# Mutating a minibinder against a UPF0250 protein

The target is the UPF0250 protein SAMN02745752_02316 from Gammaproteobacteria.

Target sequence: MQKPEANKQADQQNQSAATATSCAAENPPRIEFPCEYPIKVMGAAAPDFKACILDVLVQAETEYLHETVTVVDSKNGRFQSVRITIQAQSADHLSQLHEALRATGRVQMVL

Starting binder, 66 residues: MSKKIKKLKELFKKKKELIPDAFQKSFIDLLKEFREKAKTEEEEKKFEDDHSDLLDDAIETLEKLP

Here is the predicted structure of the unmutated complex.
């Protein structure tokens, strides 16, 4: 009984890594899941906007590449675009994430 | 009609199949908000000015799709 969960986690990690790497491409007309998918989340600028968006990703169980997170302020300062590459698991996953983002009331557009 | 809104509508119609279905809803909602809030030329200009950089970023993103 000393280490039964360690073997399961290692197997799960290997499977997730193997399946996540193959489908993030700009040219295909369709998205094949799972994949790394770049998103832009745009909404009214606020000091906590980036933190709000990242918290939604965590609550929606959406892994993302932390080094890809950038924030671009609009020229007039009214909007911010948070750019993030996420691990998209399915169309249902993206639908749930989109609904969670819009539910904050702070997201104007997700691309 | 607003020049940026017109361009965004055209790009969305062309490329909506390349966008996840879930994300298409935010485009539709933005265009609906424009129609509801921008009934006069002054309101259209204000809406476009207020959303100028958001519209530019959305247009640029859609133009980069194949």
């Amino acid at each position: 009984m000393q280490k039964p969960e360690a073997n399961k986690q290692a197997d799960q990690q290997n499977q997730s890594a193997a399946t996540a790497t193959s489908c993030a491409a700009e040219n295909p007309p369709r998205i094949e899941f799972p994949c790394e998918y770049p998103i832009k989340v745009m909404g009214a600028a606020a000091p906590d906007f980036k933190a709000c968006i990242l918290d939604v990703l965590v609550q929606a169980e959406t892994e993302y590449l932390h080094e890809t997170v950038t924030v671009v302020d609009s020229k007039n300062g009214r909007f911010q675009s948070v750019r993030i590459t996420i691990q998209a698991q399915s169309a249902d996953h993206l639908s749930q994430l989109h609904e969670a983002l819009r539910a904050t009331g702070r997201v104007q557009m997700v691309l | 009609m607003s020049k940026k809104i017109k361009k965004l509508k055209e790009l969305f119609k062309k490329k909506k199949e390349l966008i996840p279905d879930a994300f298409q809803k935010s485009f539709i909602d933005l265009l609906k908000e424009f129609r509801e809030k921008a009934k006069t030329e002054e309101e259209e200009k204000k809406f476009e000015d207020d959303h100028s950089d958001l519209l530019d970023d959305a247009i640029e993103t859609l133009e980069k799709l194949p």

All structures and binding effects here are computed predictions, not measurements.

## Phe23→Gln + Ser26→Val

Q: Binder Phe23 nestles among target Tyr37, Ile39, His98, Val110 and Leu111, while binder Ser26 hydrogen-bonds to Val110's backbone. Is this mutant likely to gain or lose affinity?

A: Likely to lose it. The starting design remains the incumbent, the best so far. No reliable pose emerges; losing either the buried ring or the hydroxyl could be responsible.

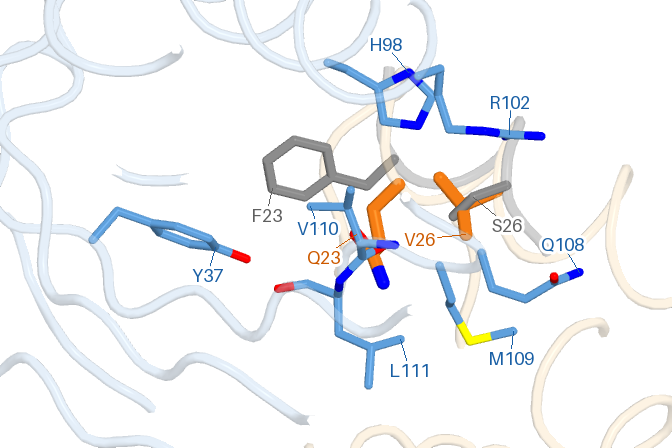
Phe23→Gln + Ser26→Val laid onto the earlier pose near Tyr37, His98 and Val110, with old side chains gray, new ones orange and target residues blue. Throughout, dashed lines are the polar contacts of just the one model drawn; the text counts only contacts that most of the models share.

## Leu54→Ile + Pro66→Glu

Q: Leu54 lies against target Met42, Phe79, Gln108 and Met109; Pro66 has no lasting contact. Do these mutations make a better binder?

A: No, it is predicted to be about the same, and the incumbent stays. Isoleucine, similarly sized and hydrophobic, keeps the same neighbours.

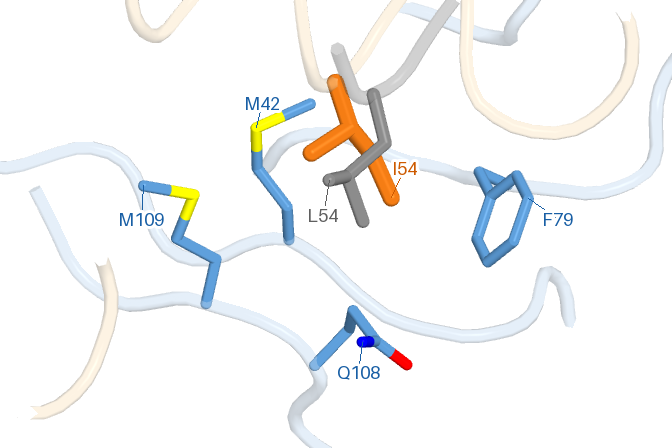
Leu54→Ile beside target Met42, Phe79, Gln108 and Met109.

## Ser26→Arg + Glu33→Asp + Asp53→Ser

Q: Ser26 hydrogen-bonds to target Val110, Glu33 to target Gln108, and Asp53 to the backbone of target Lys75 and Asn76. Suppose all three change. What happens to binding?

A: It probably weakens greatly, and no dependable pose remains. Arginine may not fit in serine's place, but the shortened side chains could also miss their partners.

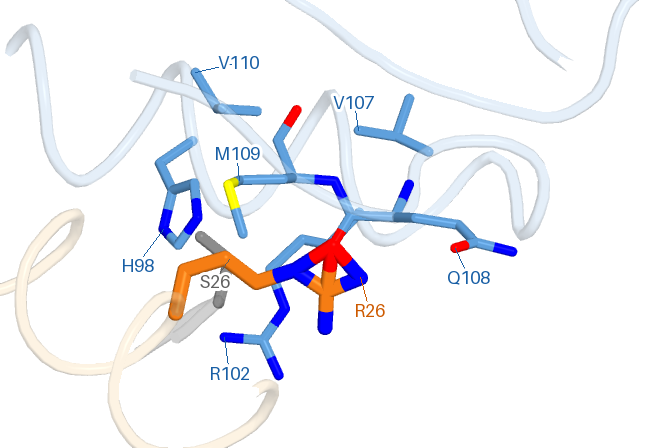
Ser26→Arg near target His98, Arg102 and Val110.

## Leu18→Ser + Asp29→Glu

Q: Leu18 rests on target Pro29, and Asp29 forms a salt bridge with target Arg102. Is this mutant an upgrade?

A: More of a predicted sidegrade, so the incumbent stays. Ser18 only grazes target Ile31 and Tyr37, and Glu29 just reaches Arg102, suggesting neither original contact is essential.

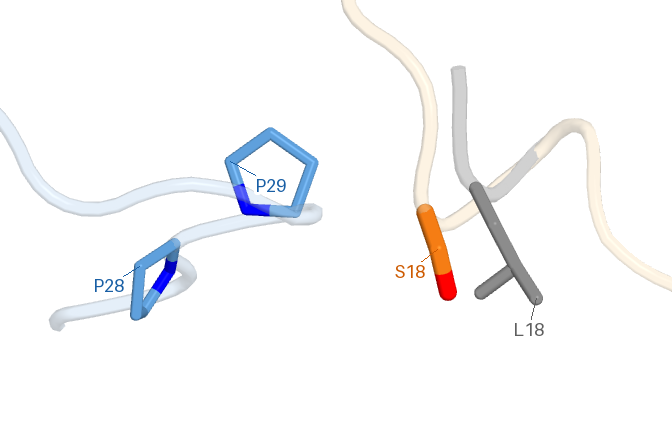
Leu18→Ser near target Pro28 and Pro29.

## Asp57→Pro + Pro66→Gln

Q: In helix 3, Asp57 forms salt bridges with target Lys40 and Arg83, hydrogen-bonds to Ser81 and touches Met42. Pro66 has no stable partner. Does the mutant hold on as well?

A: Yes, and even better in the prediction, making it the incumbent. Pro57 keeps only Met42, while binder Glu60 takes over Arg83 and binder Asp53 meets target Phe79. Other polar links vanish, and proline usually strains helices, so the gain lacks a clear explanation.

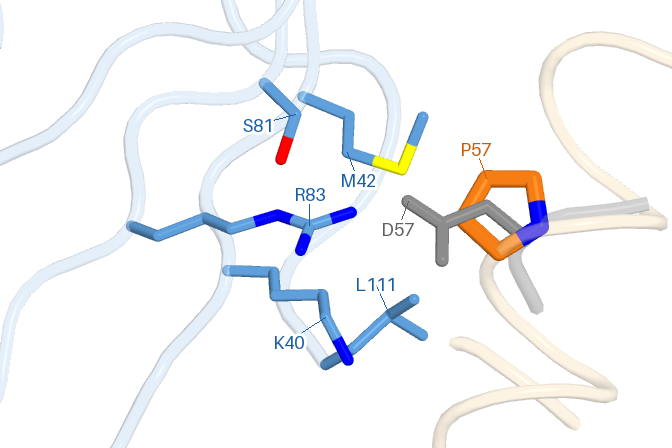
Asp57→Pro near target Lys40, Met42 and Arg83.

## Asp21→His + Phe27→Val

Q: In helix 2, Asp21 makes no steady contact and Phe27 leans on target Leu111. Is this pair affinity-enhancing, reducing or neutral?

A: Predicted affinity-enhancing, and both mutations carry forward. Val27 touches target Met109, binder Ala22 reaches target Leu94, and binder Asp29 regains Arg102. The smaller side chain may let the helix settle closer, though His21 could contribute without touching the target.

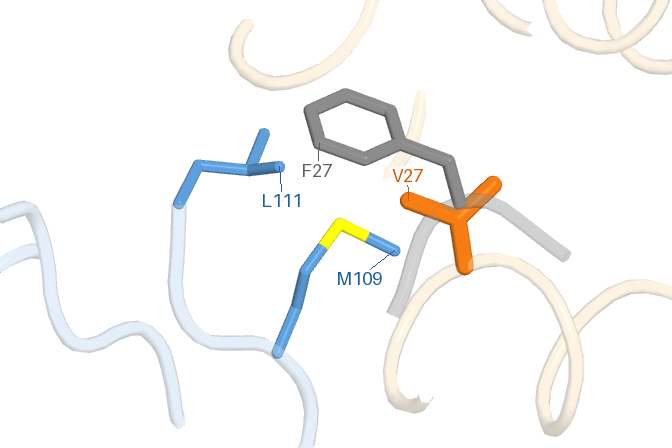
Phe27→Val beside target Met109 and Leu111.

## Leu18→Met + Ser26→Tyr

Q: Leu18 brushes target Tyr37; Ser26 now hydrogen-bonds to target His98 as well as Val110. Should affinity rise or fall?

A: It is likely to fall sharply, with no trustworthy pose. Every mutant replacing Ser26 has fared poorly, hinting at a tight polar site, although each carries other mutations.

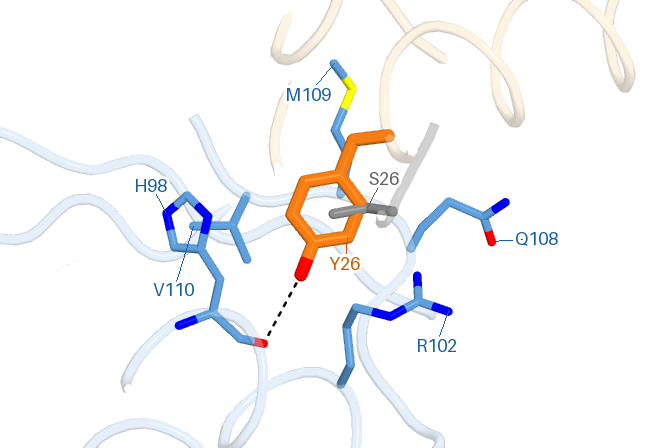
Ser26→Tyr near target His98, Met109 and Val110.

## Asp49→Tyr + Leu54→Phe

Q: Asp49's backbone hydrogen-bonds to target Arg78, and Leu54 sits among target Met42, Phe79 and Gln108. Do aromatic rings here make a better binder?

A: No, a much worse one by prediction, with no settled placement. Phenylalanine may overfill a site that accepts isoleucine, but Tyr49 could share the blame.

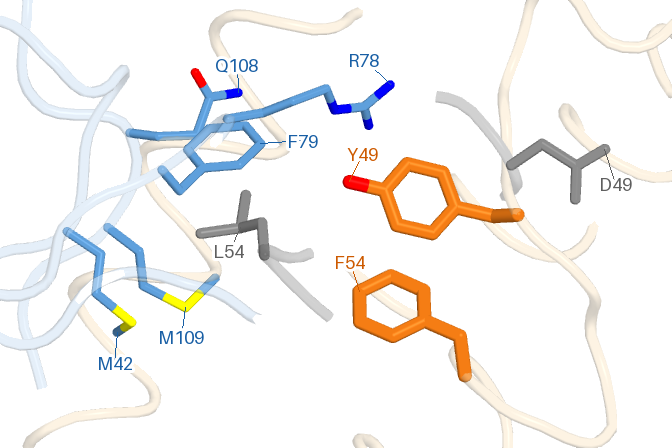
Asp49→Tyr + Leu54→Phe laid onto the earlier pose near target Met42, Arg78 and Phe79.

## Ala22→Asn + Pro57→Tyr

Q: Ala22 fits against target Leu94 and Ser95, and Pro57 against target Met42. Suppose both grow. What happens to binding?

A: It probably weakens severely. Asn22 hydrogen-bonds to target His98 and Tyr57 reaches target Lys40 and Leu111, but the binder shifts and its Phe23 leaves target Tyr37 and Ile39. The added bulk may dislodge this anchor.

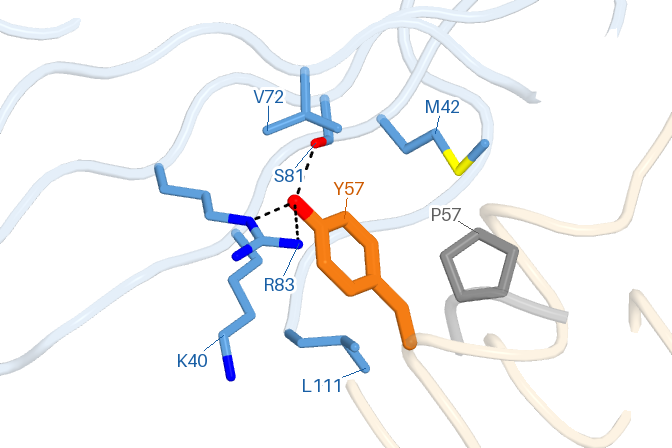
Pro57→Tyr near target Lys40, Met42 and Leu111.

## Glu17→Lys + His51→Tyr

Q: Glu17 skims target Pro29, and His51 skims target Gln108. Is this mutant an upgrade?

A: Yes, a predicted upgrade and the new incumbent. Tyr51 lies against target Phe79 and Gln108, while Lys17 finds no regular partner. The larger ring plausibly fills a gap, though the charge reversal may also matter.

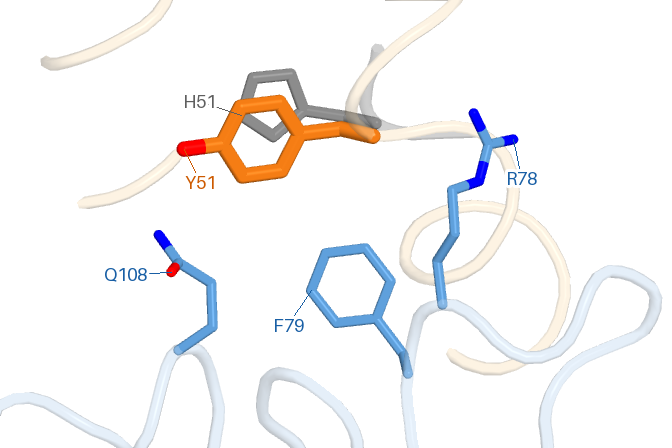
His51→Tyr beside target Arg78, Phe79 and Gln108.

## Leu18→Tyr + Leu30→Phe + Asp50→Leu

Q: Leu30 contacts target Met109. Leu18 only grazes target Tyr37, as Asp50 does target Arg78 and Phe79. Does the mutant grip as well as before?

A: Yes, and better in the model, so all three join the incumbent. Phe30 covers target Gln108 and Met109, binder Ala22's backbone hydrogen-bonds to target His98, and Tyr18 and Leu50 remain marginal. Broader packing at 30 is a plausible contributor.

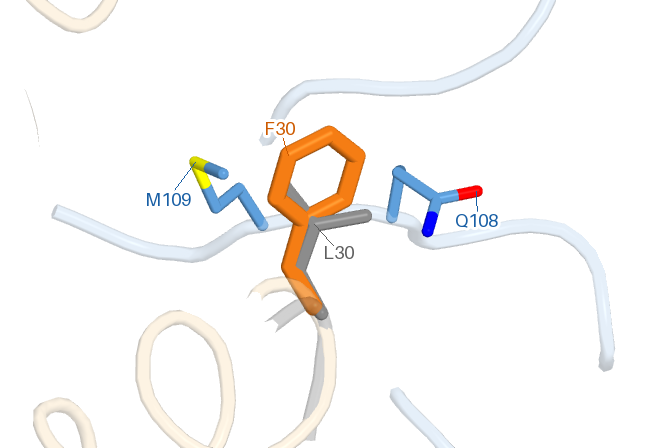
Leu30→Phe beside target Gln108 and Met109.

## Ala22→Val + Phe30→Met

Q: Ala22 meets target Leu94, Ser95 and His98; Phe30 covers target Gln108 and Met109. Is this pair affinity-enhancing, reducing or neutral?

A: Strongly affinity-reducing, according to the prediction. Both new residues keep those neighbours, so contacts explain little. Branched valine may crowd the target's helix, or flexible methionine may pack less snugly than a ring.

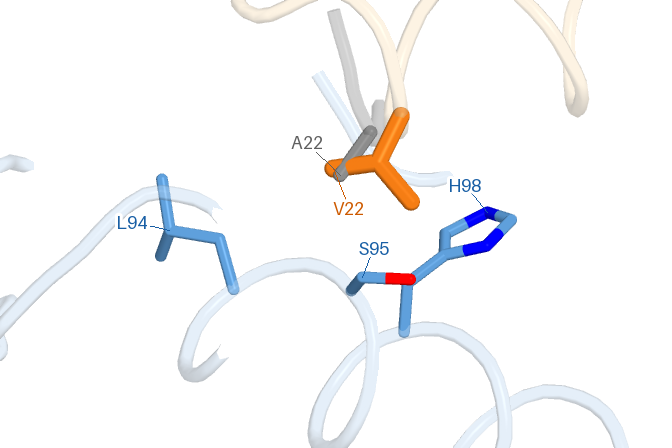
Ala22→Val beside target Leu94, Ser95 and His98.

## Asp29→Trp + Phe30→Gln

Q: Asp29 pairs with target Arg102, and Phe30 lies over target Gln108 and Met109. Is this mutant likely to gain or lose affinity?

A: Likely to lose it. Trp29 rests on Arg102 without a salt bridge, Gln30 keeps only Met109, and binder Tyr51 loses Gln108. Thinner packing around Gln108 may be the cost.

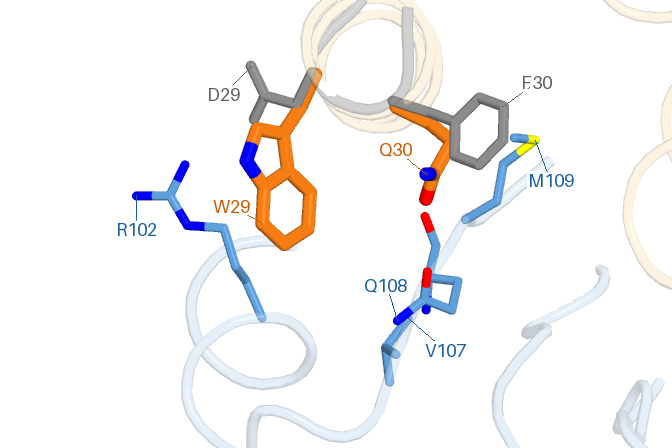
Asp29→Trp + Phe30→Gln near target Arg102, Gln108 and Met109.

## Pro20→Tyr + Phe23→Val

Q: Loop residue Pro20 touches target Tyr37 and Leu94, both also part of the pocket around Phe23. Do these mutations make a better binder?

A: No, a far worse one in the prediction. Tyr20 adds target Ala91, but Val23 reaches only target Leu111. An emptied pocket is the likely problem, though the loop also loses proline's rigidity.

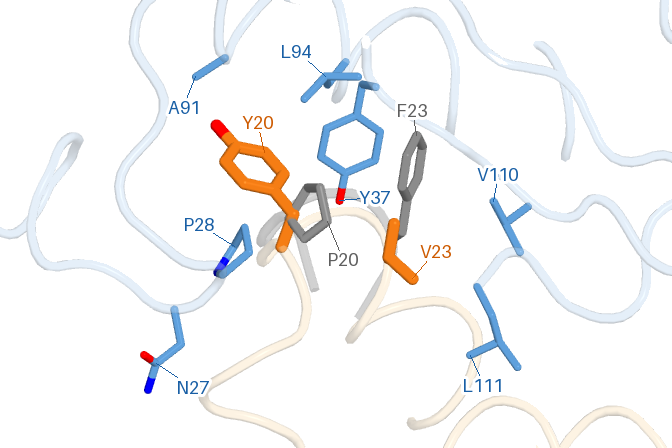
Pro20→Tyr + Phe23→Val near target Tyr37, Leu94 and Leu111.

## Tyr51→Asn + Thr61→Phe

Q: Tyr51 presses on target Phe79 and Gln108, while Thr61 hydrogen-bonds to target Lys40 and touches Leu111. Suppose both are replaced. What happens to binding?

A: It probably drops steeply. Asn51 scarcely reaches Phe79, and Phe61 keeps its neighbours but cannot make the hydrogen bond. Either loss could matter.

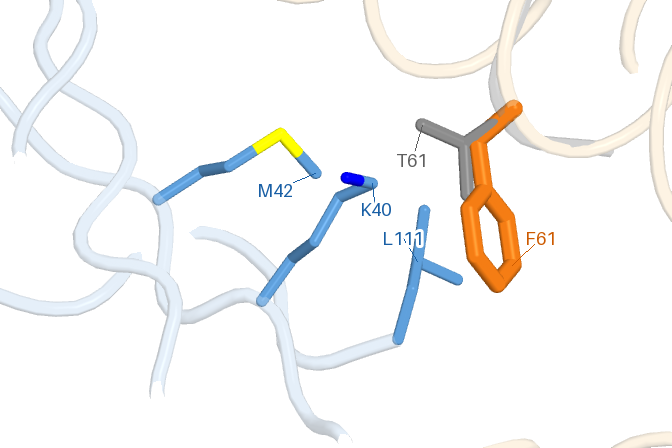
Thr61→Phe beside target Lys40, Met42 and Leu111.

## Glu33→Lys + Pro57→Asp

Q: By now Glu33 only brushes target Gln108, and Pro57 only brushes target Met42. Is this mutant an upgrade?

A: Yes, a predicted upgrade, and it becomes the incumbent. Lys33 hydrogen-bonds to Gln108, while Asp57 restores the salt bridges with target Lys40 and Arg83. Since removing Asp57 also accompanied a gain, its value may depend on its surroundings, or the partner mutations may drive both results.

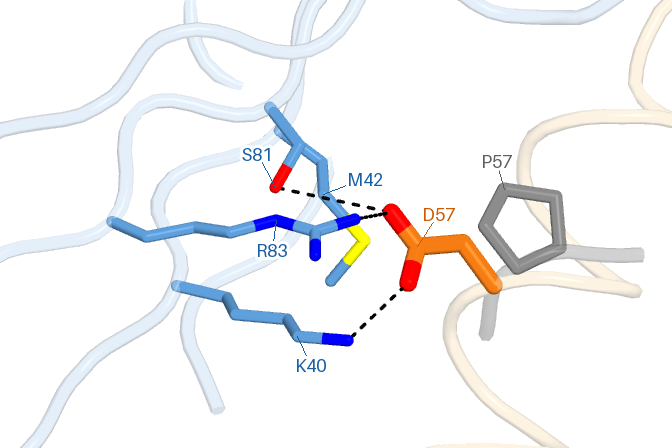
Pro57→Asp near target Lys40, Met42 and Arg83.

## What this target wants from a binder

That last mutant is the best overall, predicted to bind far better than the start, with a confidently modelled interface.

Final sequence: MSKKIKKLKELFKKKKKYIPHAFQKSVIDFLKKFREKAKTEEEEKKFEDLYSDLLDDAIETLEKLQ

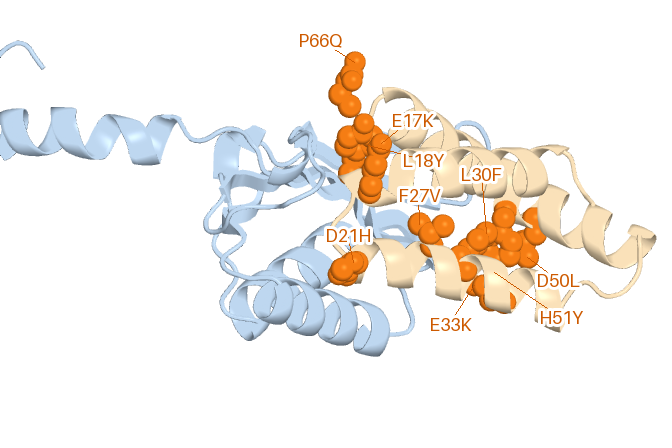
The final complex, target pale blue and binder pale orange, with side chains that differ from the start as orange spheres.

Because mutations came in groups, preferences at single positions are inferences. Around helix 2, the predictions favor Phe23 in the pocket lined by target Tyr37, Ile39 and Leu94, flanked by compact Pro20 and Ala22. They favor small, polar Ser26 at the backbone of target Val110, and aromatic Phe30 over target Met109. Valine suffices at 27, and Lys33 can hydrogen-bond to target Gln108.

In helix 3, they favor Tyr51 against target Phe79 and Gln108, leucine or isoleucine at 54 beside target Met42, and hydrogen-bonding Asp53 and Thr61 facing the target's Lys75–Asn76 loop and Lys40, respectively. Aspartate at 57 suits target Lys40 and Arg83, although proline is tolerated.

The predictions argue against larger side chains at binder positions 22 and 26, rings at 54, 57 and 61, and giving up the rings at 23, 30 and 51.